The starting design is an antibody Fv, made of heavy-chain (HC) and light-chain (LC) variable domains, directed at a putative quinol monooxygenase from Phyllobacteriaceae.

Target sequence: MTSTVGWFIQAEIRSGKLDALKDLISEMCARSRDNEPGTIAYEWLISADGTTGHLHERYADSDAALTHLASFGENFAERFMPLVGALNMSVYGSPSEALSRELADMEPVYFEKVDGFAR

Starting design: VH: QVQLQQSGPGLVKPSQTLSLTCGISGDSITEPFIFWNWLRQSPSRGLEWLGRTLPGSSVLNDYAVSMKSRITINPDTSRNQFSLQLNSVTPEDTAVYYCARLEIGFLGVNKPKMDVWGRGTLVTVSS VL: QSVLTQPPSASGTPGQRVTISCSGSSSNIGTFSVNWYQQVPGKPPKLLIYYSNKRPSGVSDRFSGSKSGTSASLAISGLQSEDEADYYCEALDKSLDERVFGGGTKLTVL

The predicted pose of the binder on its target:
């Protein structure tokens, strides 16, 4: 239960792409909600000026995270990447070596869990 | 170097279950970002995607809508293979069946492609 | 009843350039990249083009792909007798959540 992994992504939203991104976010949330029981949390937030997106994700384990990333790569990556500019990633918990390898291209900053809970 | 070896009977009677197996060499069925697919081909319908599996603790299976009620794809990680079962077959299910590896990308770095195919298995459904 | 539409046949003479079209919709080619496969009779399909315009290692640069709007095109330059085969386009479809294929184009080298 507490061997979860997660991450935060900050995304620059390209000028003129906010509405398209919101539509894609709705699709991404629905697909993960309906098909990924191991994706515990998947939350998108947009800054008031519409220029910055925040994404908070939490997974039951590294295999659940890898499953989500494979689905994202097939279904959404080609549609998502043109809508955003710079991406910055912070990874939480103890990701497996396989997961860390797949995340390496994002050059994430890694944080170990010290304490906490979620309901 | 990755190769797919298909096996299974070539003749199946109507109303029975078609069963095929695809063995994998040179790659692991649990390799991340690899979907393992079944397809078929007939003169009347051409190439049809039937479904796929992504094995792991969070197994992700998807099936073509027209096949969902009759199809099962099962990974077997201990034997490094995956199977197709298609129930209640009719002569319309006569086709050459293929397994194929779909390599996908994350964040647009790798691009989805079916780069390795099995040799095909002709399955005839006949009385 | 293929989701993607290809001409059923195409032809050319050795040395010529031939194009094969693939027509789809906003839910597939308009959204996702296109792959192309070559199939010689009696053999499985072979990946020829991926990501609409990329060649895998070992595929001649005589083959090229492009995509515009909801249509894709495969071009074969310097046509050779060995290019005689069936050619299929393929893409993901977001409405079906399926990979969809064209009906195939039989290329004849005259």

All structures and binding outcomes described here are computed predictions, not measurements. Numbering is sequential along each chain, and residues without an HC or LC label belong to the target.

The Fv sits mainly on a helical stretch from Leu66 to Met81. CDR-H1 and CDR-H2 cover Leu66, Thr67, Leu69 and Ala70, while CDR-H3 reaches Phe72, Met81 and Met106. HC Arg52 and LC Arg99 form salt bridges with Glu74, and HC Asp62 and LC Asp97 with Arg31. The light chain also meets Glu78 and Arg79.

## Round 1: HC L107V

HC Leu107, in CDR-H3, packs against Phe72, Met81 and Met106. Shortening it to valine is predicted to worsen binding. The variant cannot be placed reliably on the target, so there are no new contacts to explain the loss. The starting design is retained.

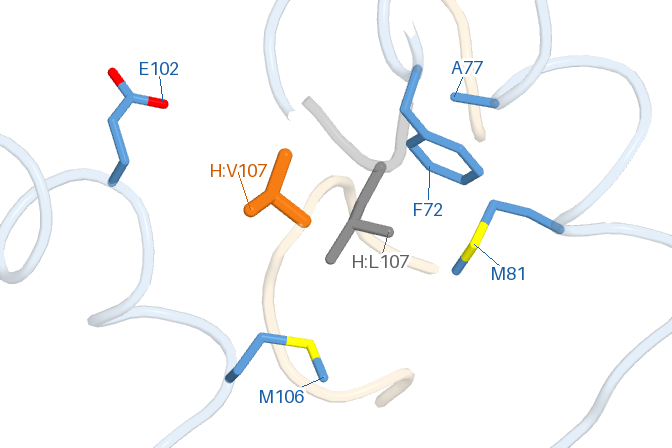
HC L107V is shown with target Phe72, Met81 and Met106, with the old side chain in gray, the new one in orange and target residues in blue. Only one of the repeated predictions is pictured each time, with dashes for its possible hydrogen bonds; the text goes by what most predictions agree on, which may be fewer bonds.

## Round 2: HC F35Q

HC Phe35, in CDR-H1, rests on Ala70 and Glu74. The modelled effect of F35Q is to reduce binding. No dependable binding position emerges, but a flexible, polar glutamine may be a poor substitute for a flat ring lying against the helix. HC Phe35 stays.

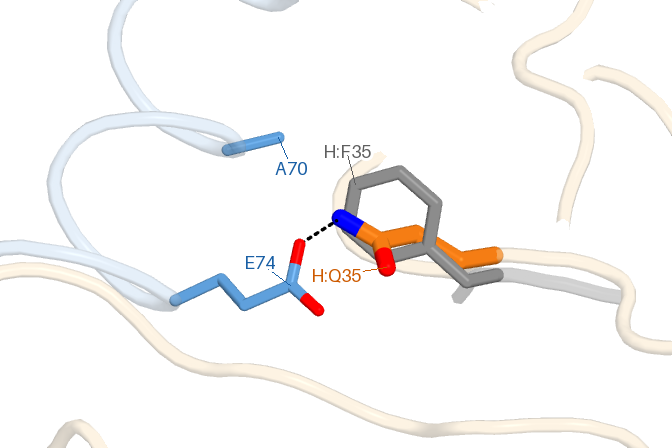
HC F35Q is shown beside target Ala70 and Glu74.

## Round 3: HC F33L/L107F and LC T31S

HC Phe33 (CDR-H1) contacts Leu69, Ala70 and Glu102, HC Leu107 contacts Phe72, Met81 and Met106, and LC Thr31 (CDR-L1) lies against Arg79. Together, F33L/L107F/T31S improves predicted binding and gives the best design so far.

HC Leu33 keeps Ala70 and Glu102, HC Phe107 trades Phe72 for Leu87, and LC Ser31 only grazes Arg79. HC Arg52 gains packing against Glu74, while LC Asp97 loses its salt bridge to Arg31. The gain cannot be assigned to any one mutation.

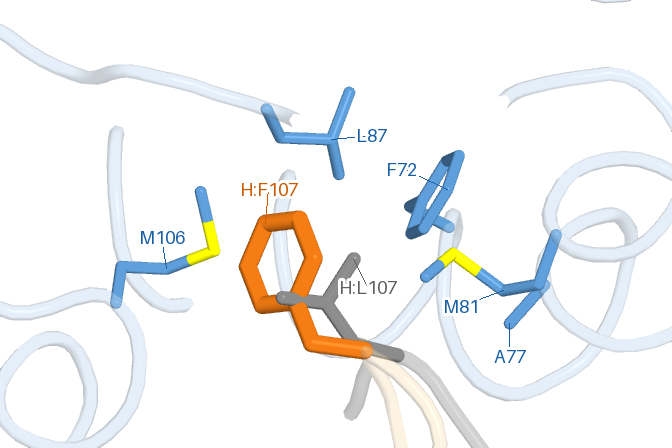
HC L107F is shown among target Phe72, Met81, Leu87 and Met106.

## Round 4: LC F32N

LC Phe32, in CDR-L1, lies against Arg79. Predicted binding after F32N is much stronger, and the mutation is carried forward.

LC Asn32 itself only brushes Glu78 and Arg79. The gains appear elsewhere: HC Arg52 hydrogen-bonds to Asn75, HC Leu60 reaches Asn35, and HC Phe107 meets Phe72. A small polar residue probably suits this charged patch better than a hydrophobic one and may let the whole Fv settle more favorably.

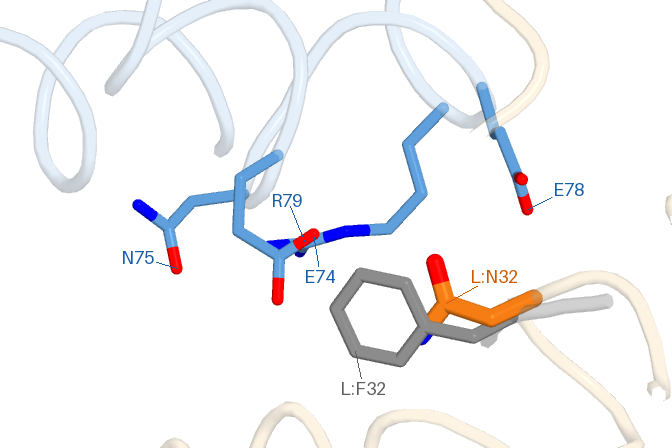
LC F32N is shown near target Glu74, Asn75, Glu78 and Arg79.

## Round 5: HC L33W

HC Leu33 touches Ala70 and Glu102. With L33W, the binder is expected to bind far less tightly, so leucine is kept.

The tryptophan adds contact with Leu69 and a hydrogen bond to Glu102, and HC Ile104 picks up Ala70, but neighboring HC Pro32 loses Leu66. The bulky indole may displace the loop, although the contacts hardly account for so large a loss.

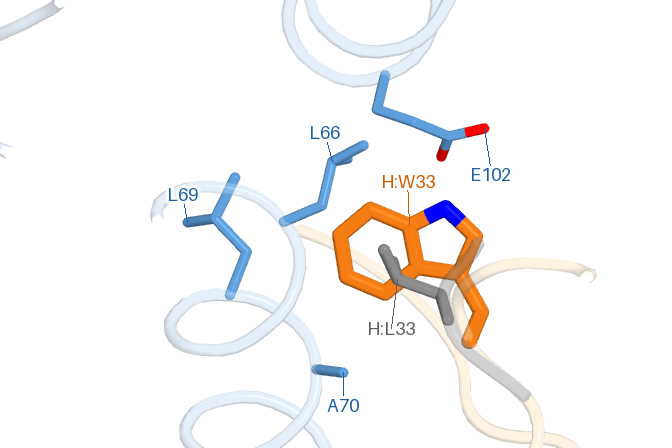
HC L33W is shown with target Leu66, Leu69, Ala70 and Glu102.

## Round 6: LC R99F

LC Arg99, in CDR-L3, forms a salt bridge with Glu74. On replacement with phenylalanine, predicted binding worsens sharply, and the Fv has no well-defined position. Glu74 is surrounded by binder side chains, and covering its carboxylate while removing a countercharge is likely to be costly. The arginine remains.

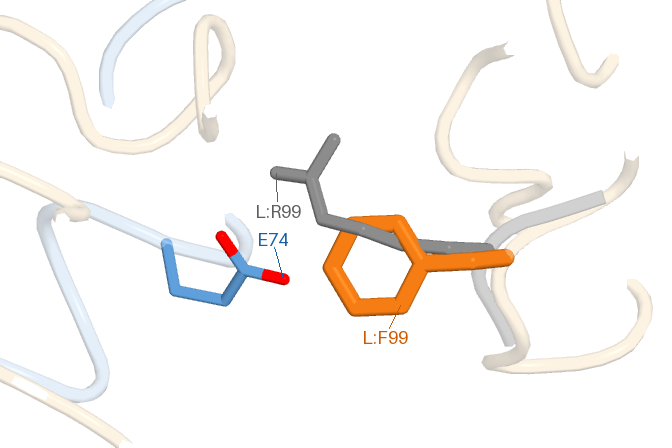
LC R99F is shown with target Glu74, with the variant superimposed on the earlier design's pose.

## Round 7: HC F107L

HC Phe107 now contacts Phe72, Met81, Leu87 and Met106. Reverting it to leucine leaves modelled binding about as it was. The leucine retains only Met106, which suggests that the ring's wider contacts contribute little in this background. The best design so far keeps phenylalanine.

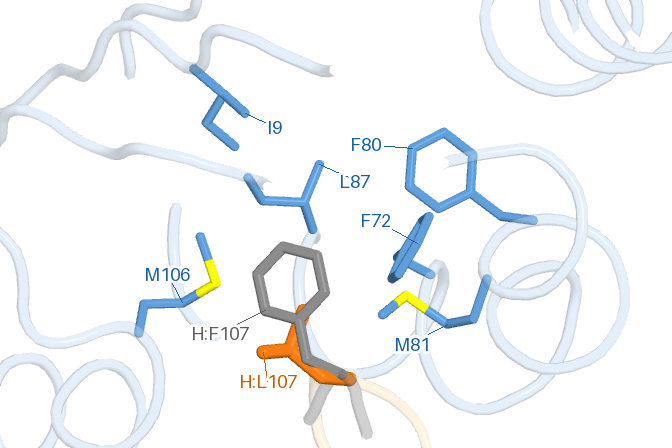
HC F107L is shown among target Phe72, Met81, Leu87 and Met106.

## Round 8: HC L60V

HC Leu60, in CDR-H2, sits against Asn35 and Thr67. L60V has no appreciable effect on predicted binding. The shorter valine barely reaches Arg31, Asn35 and Thr67, so close packing on this polar surface appears dispensable. The mutation is not adopted.

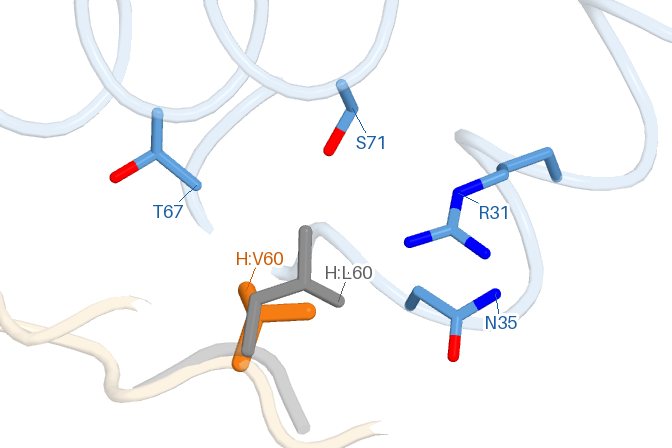
HC L60V is shown near target Arg31, Asn35 and Thr67.

## Round 9: HC F107S

HC Phe107, which lies on Phe72, Met81, Leu87 and Met106, is changed to a small, polar serine. Computed binding after F107S is about the same, and phenylalanine again stays.

The serine makes only marginal contact with Met81, while HC Ile104 gains Ala70. The rest of the interface seems able to hold the Fv without this hydrophobic contact. Side-chain size alone is therefore an unlikely explanation for round 1, which used a different background.

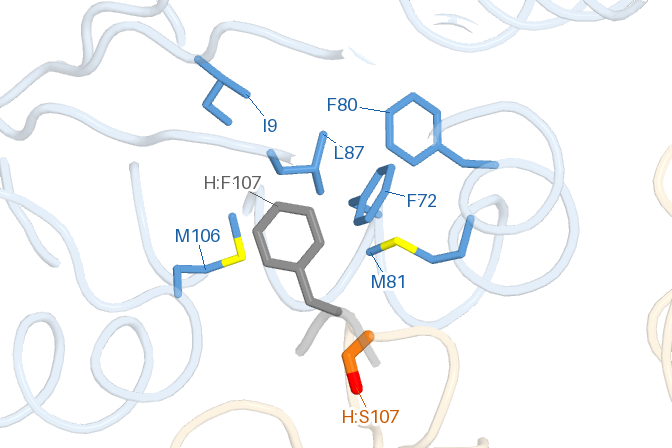
HC F107S is shown among target Phe72, Met81, Leu87 and Met106.

## Round 10: HC V109K

HC Val109, in CDR-H3, lies just within reach of Asp105. With V109K, the binder is expected to bind more tightly, and this becomes the best design so far.

The lysine packs against Asp105 and forms a salt bridge with it, while HC Phe106 gains contact with Met106. A long, positively charged side chain can pair with an aspartate that valine could only approach, which likely accounts for the improvement.

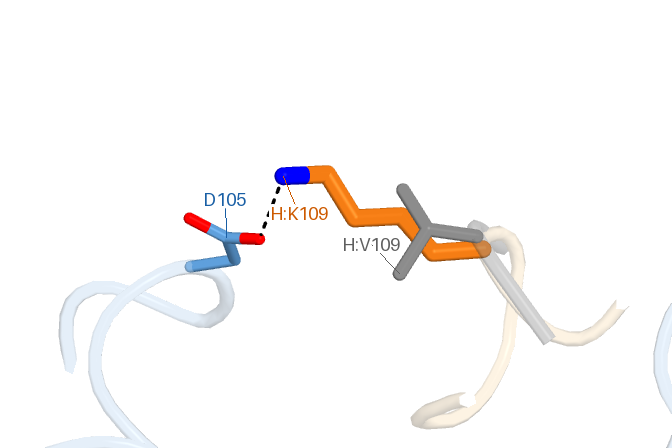
HC V109K is shown beside target Asp105.

## Round 11: HC K109V/P112A and LC S33R

HC Lys109 pairs with Asp105, and HC Pro112, also in CDR-H3, lightly touches Gly73, Glu74 and Glu78. LC Ser33, in CDR-L1, hydrogen-bonds to Glu78 through both backbone and side chain. Under K109V/P112A/S33R, predicted binding worsens greatly, and the set is dropped.

The Fv adopts a different pose, in which HC Val109 meets Gly85, HC Ala112 has no consistent partner, and LC Arg33 pairs with Glu107. Losing the polar links to Asp105 and Glu78, along with the proline's rigidity, may release the original arrangement, but these effects cannot be separated.

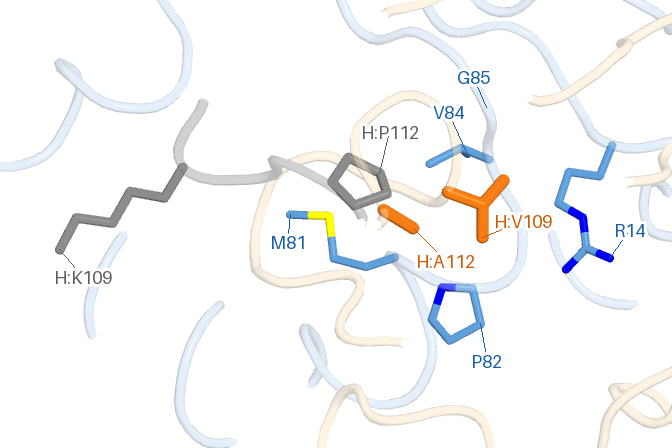
HC K109V/P112A is shown near target Met81, Pro82, Val84 and Gly85, with the previous binder superimposed on the new pose.

## Round 12: HC L54T/L102Y/F107Y

HC Leu54, in CDR-H2, covers Thr67 and Ala70. In CDR-H3, HC Leu102 skims Glu74, and HC Phe107 contacts Ile9, Phe72, Met81, Leu87 and Met106. The computed effect of L54T/L102Y/F107Y is a large reduction in binding, and the set is not kept.

The pose shifts. Neither HC Thr54 nor HC Tyr102 holds a stable contact, and HC Tyr107 lies on Leu69 and Phe72. HC Phe106 gains Phe72. HC Arg52 moves away from the like-charged Arg31 but loses its packing on Glu74 and its hydrogen bond to Asn75. A looser grip on the helix is a plausible cause, though no single mutation can be blamed.

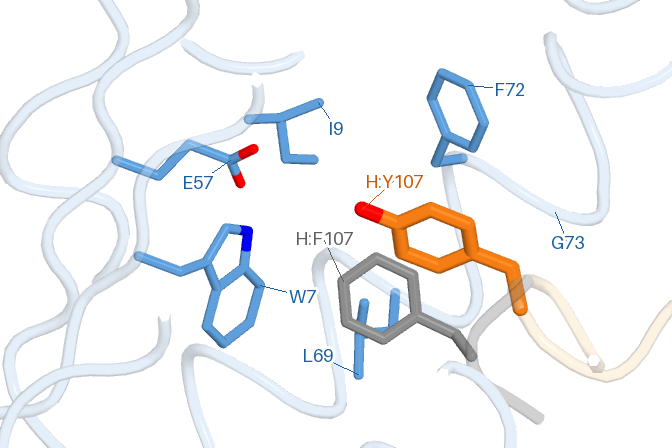
HC F107Y is shown near target Ile9, Leu69 and Phe72, with the previous binder superimposed on the new pose.

## Round 13: HC F106K

HC Phe106, in CDR-H3, nestles against Leu69, Leu103 and Met106. F106K improves predicted binding and is carried forward.

The lysine makes only glancing contact with Arg101, Glu102 and Asp105. HC Phe107 gains Leu69 and Met89 while giving up Met81, and HC Asn110 loses a hydrogen bond to the Gly73 backbone. Removing one ring may let its neighbor seat better in the hydrophobic patch. The nearby acidic residues may also favor a positive charge, although no salt bridge forms.

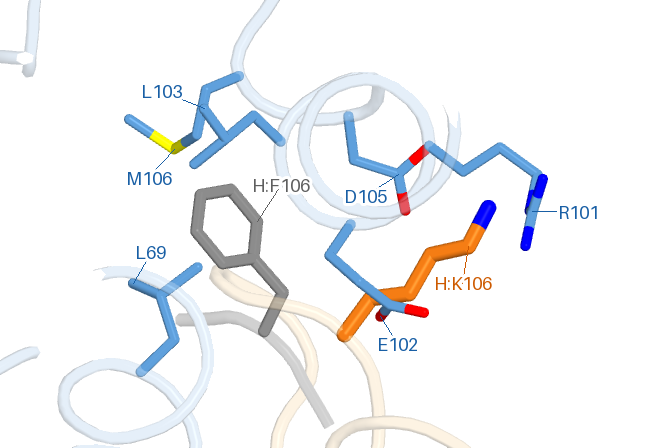
HC F106K is shown with target Leu69, Arg101, Glu102, Leu103, Asp105 and Met106.

## Round 14: LC N32L

LC Asn32 sits at the fringe of Glu78 and Arg79. Predicted binding after N32L is much weaker, with no reliable placement of the Fv, so asparagine is retained. Leucine is similar in size but nonpolar. Together with round 4, this suggests that polarity matters here, even with little direct contact.

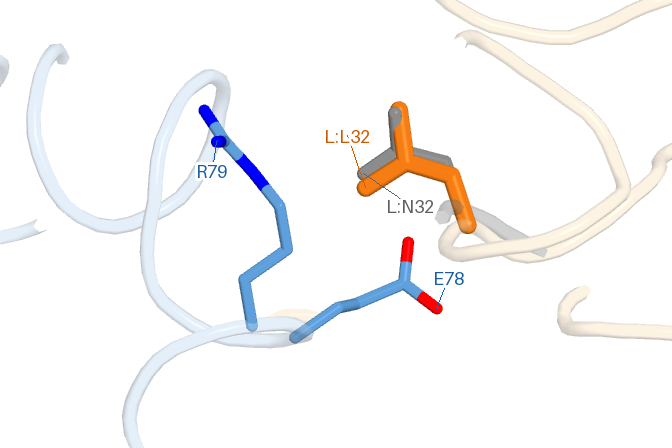
LC N32L is shown near target Glu78 and Arg79, with the variant superimposed on the earlier design's pose.

## Round 15: HC L33I/L102F/I104V

HC Leu33 contacts Leu69, Ala70 and Glu102, HC Leu102 skims Glu74, and HC Ile104, in CDR-H3, rests on Gly73 and Glu74. With L33I/L102F/I104V, the binder is expected to bind far less tightly, and the mutations are discarded.

Locally, little seems lost: HC Ile33 adds Leu66, HC Phe102 packs against Glu74, HC Val104 keeps the same partners, and HC Lys106 gains a salt bridge to Glu102. However, HC Phe107 loses Ile9 and Met89, and HC Ser58 loses Pro37. The altered shapes may reseat the loops, but the contacts explain neither the size of the loss nor which mutation causes it.

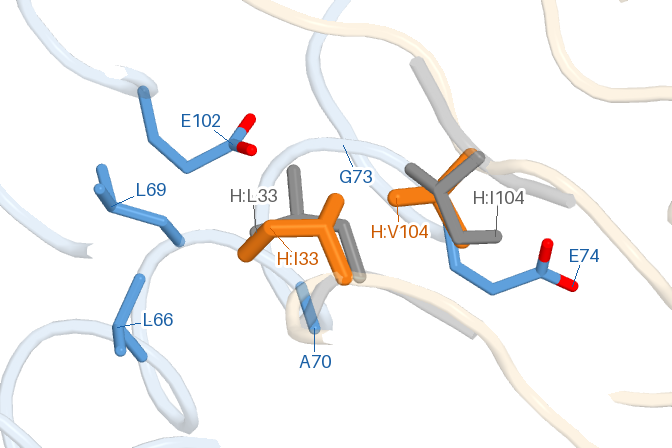
HC L33I/I104V is shown with target Leu66, Leu69, Ala70, Gly73, Glu74 and Glu102.

## The final design

The best design overall comes from round 13 and carries HC F33L/F106K/L107F/V109K and LC T31S/F32N. Its interface is modelled with confidence, and it is predicted to bind far better than the starting design.

Final design: VH: QVQLQQSGPGLVKPSQTLSLTCGISGDSITEPLIFWNWLRQSPSRGLEWLGRTLPGSSVLNDYAVSMKSRITINPDTSRNQFSLQLNSVTPEDTAVYYCARLEIGKFGKNKPKMDVWGRGTLVTVSS VL: QSVLTQPPSASGTPGQRVTISCSGSSSNIGSNSVNWYQQVPGKPPKLLIYYSNKRPSGVSDRFSGSKSGTSASLAISGLQSEDEADYYCEALDKSLDERVFGGGTKLTVL

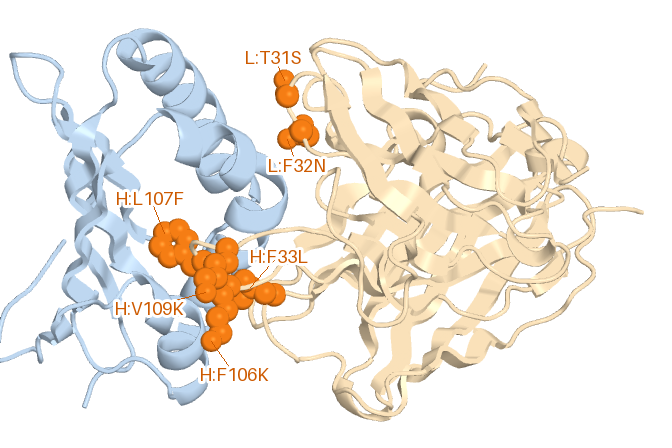
The final complex is shown with the target in pale blue, the binder in pale orange and side chains that differ from the start as orange spheres.

## What the target wants from a binder

The predictions favor nonpolar packing along the target helix, combined with polar partners for its acidic residues. Around Ala70, this means an aromatic ring at HC 35 and leucines at HC 33 and HC 54, although the evidence for HC 54 comes only from a combined change. Glu74 is held by arginines at HC 52 and LC 99, and Glu78 by hydrogen bonds from LC Ser33. A small polar residue is preferred at LC 32, beside Glu78 and Arg79.

In CDR-H3, the predictions favor lysine at HC 109, paired with Asp105, and at HC 106, near Glu102 and Asp105. HC Phe107 occupies the patch formed by Ile9, Leu69, Phe72, Met89, Leu103 and Met106, though leucine and serine served about as well in an intermediate design. HC 60 tolerates a shorter side chain.

The predictions argue against hydrophobic residues at LC 32 or LC 99, glutamine at HC 35, tryptophan at HC 33 and, in the starting background, valine at HC 107. Added contacts alone are a poor guide: the largest predicted gain from any round comes from a side chain that scarcely reaches the target.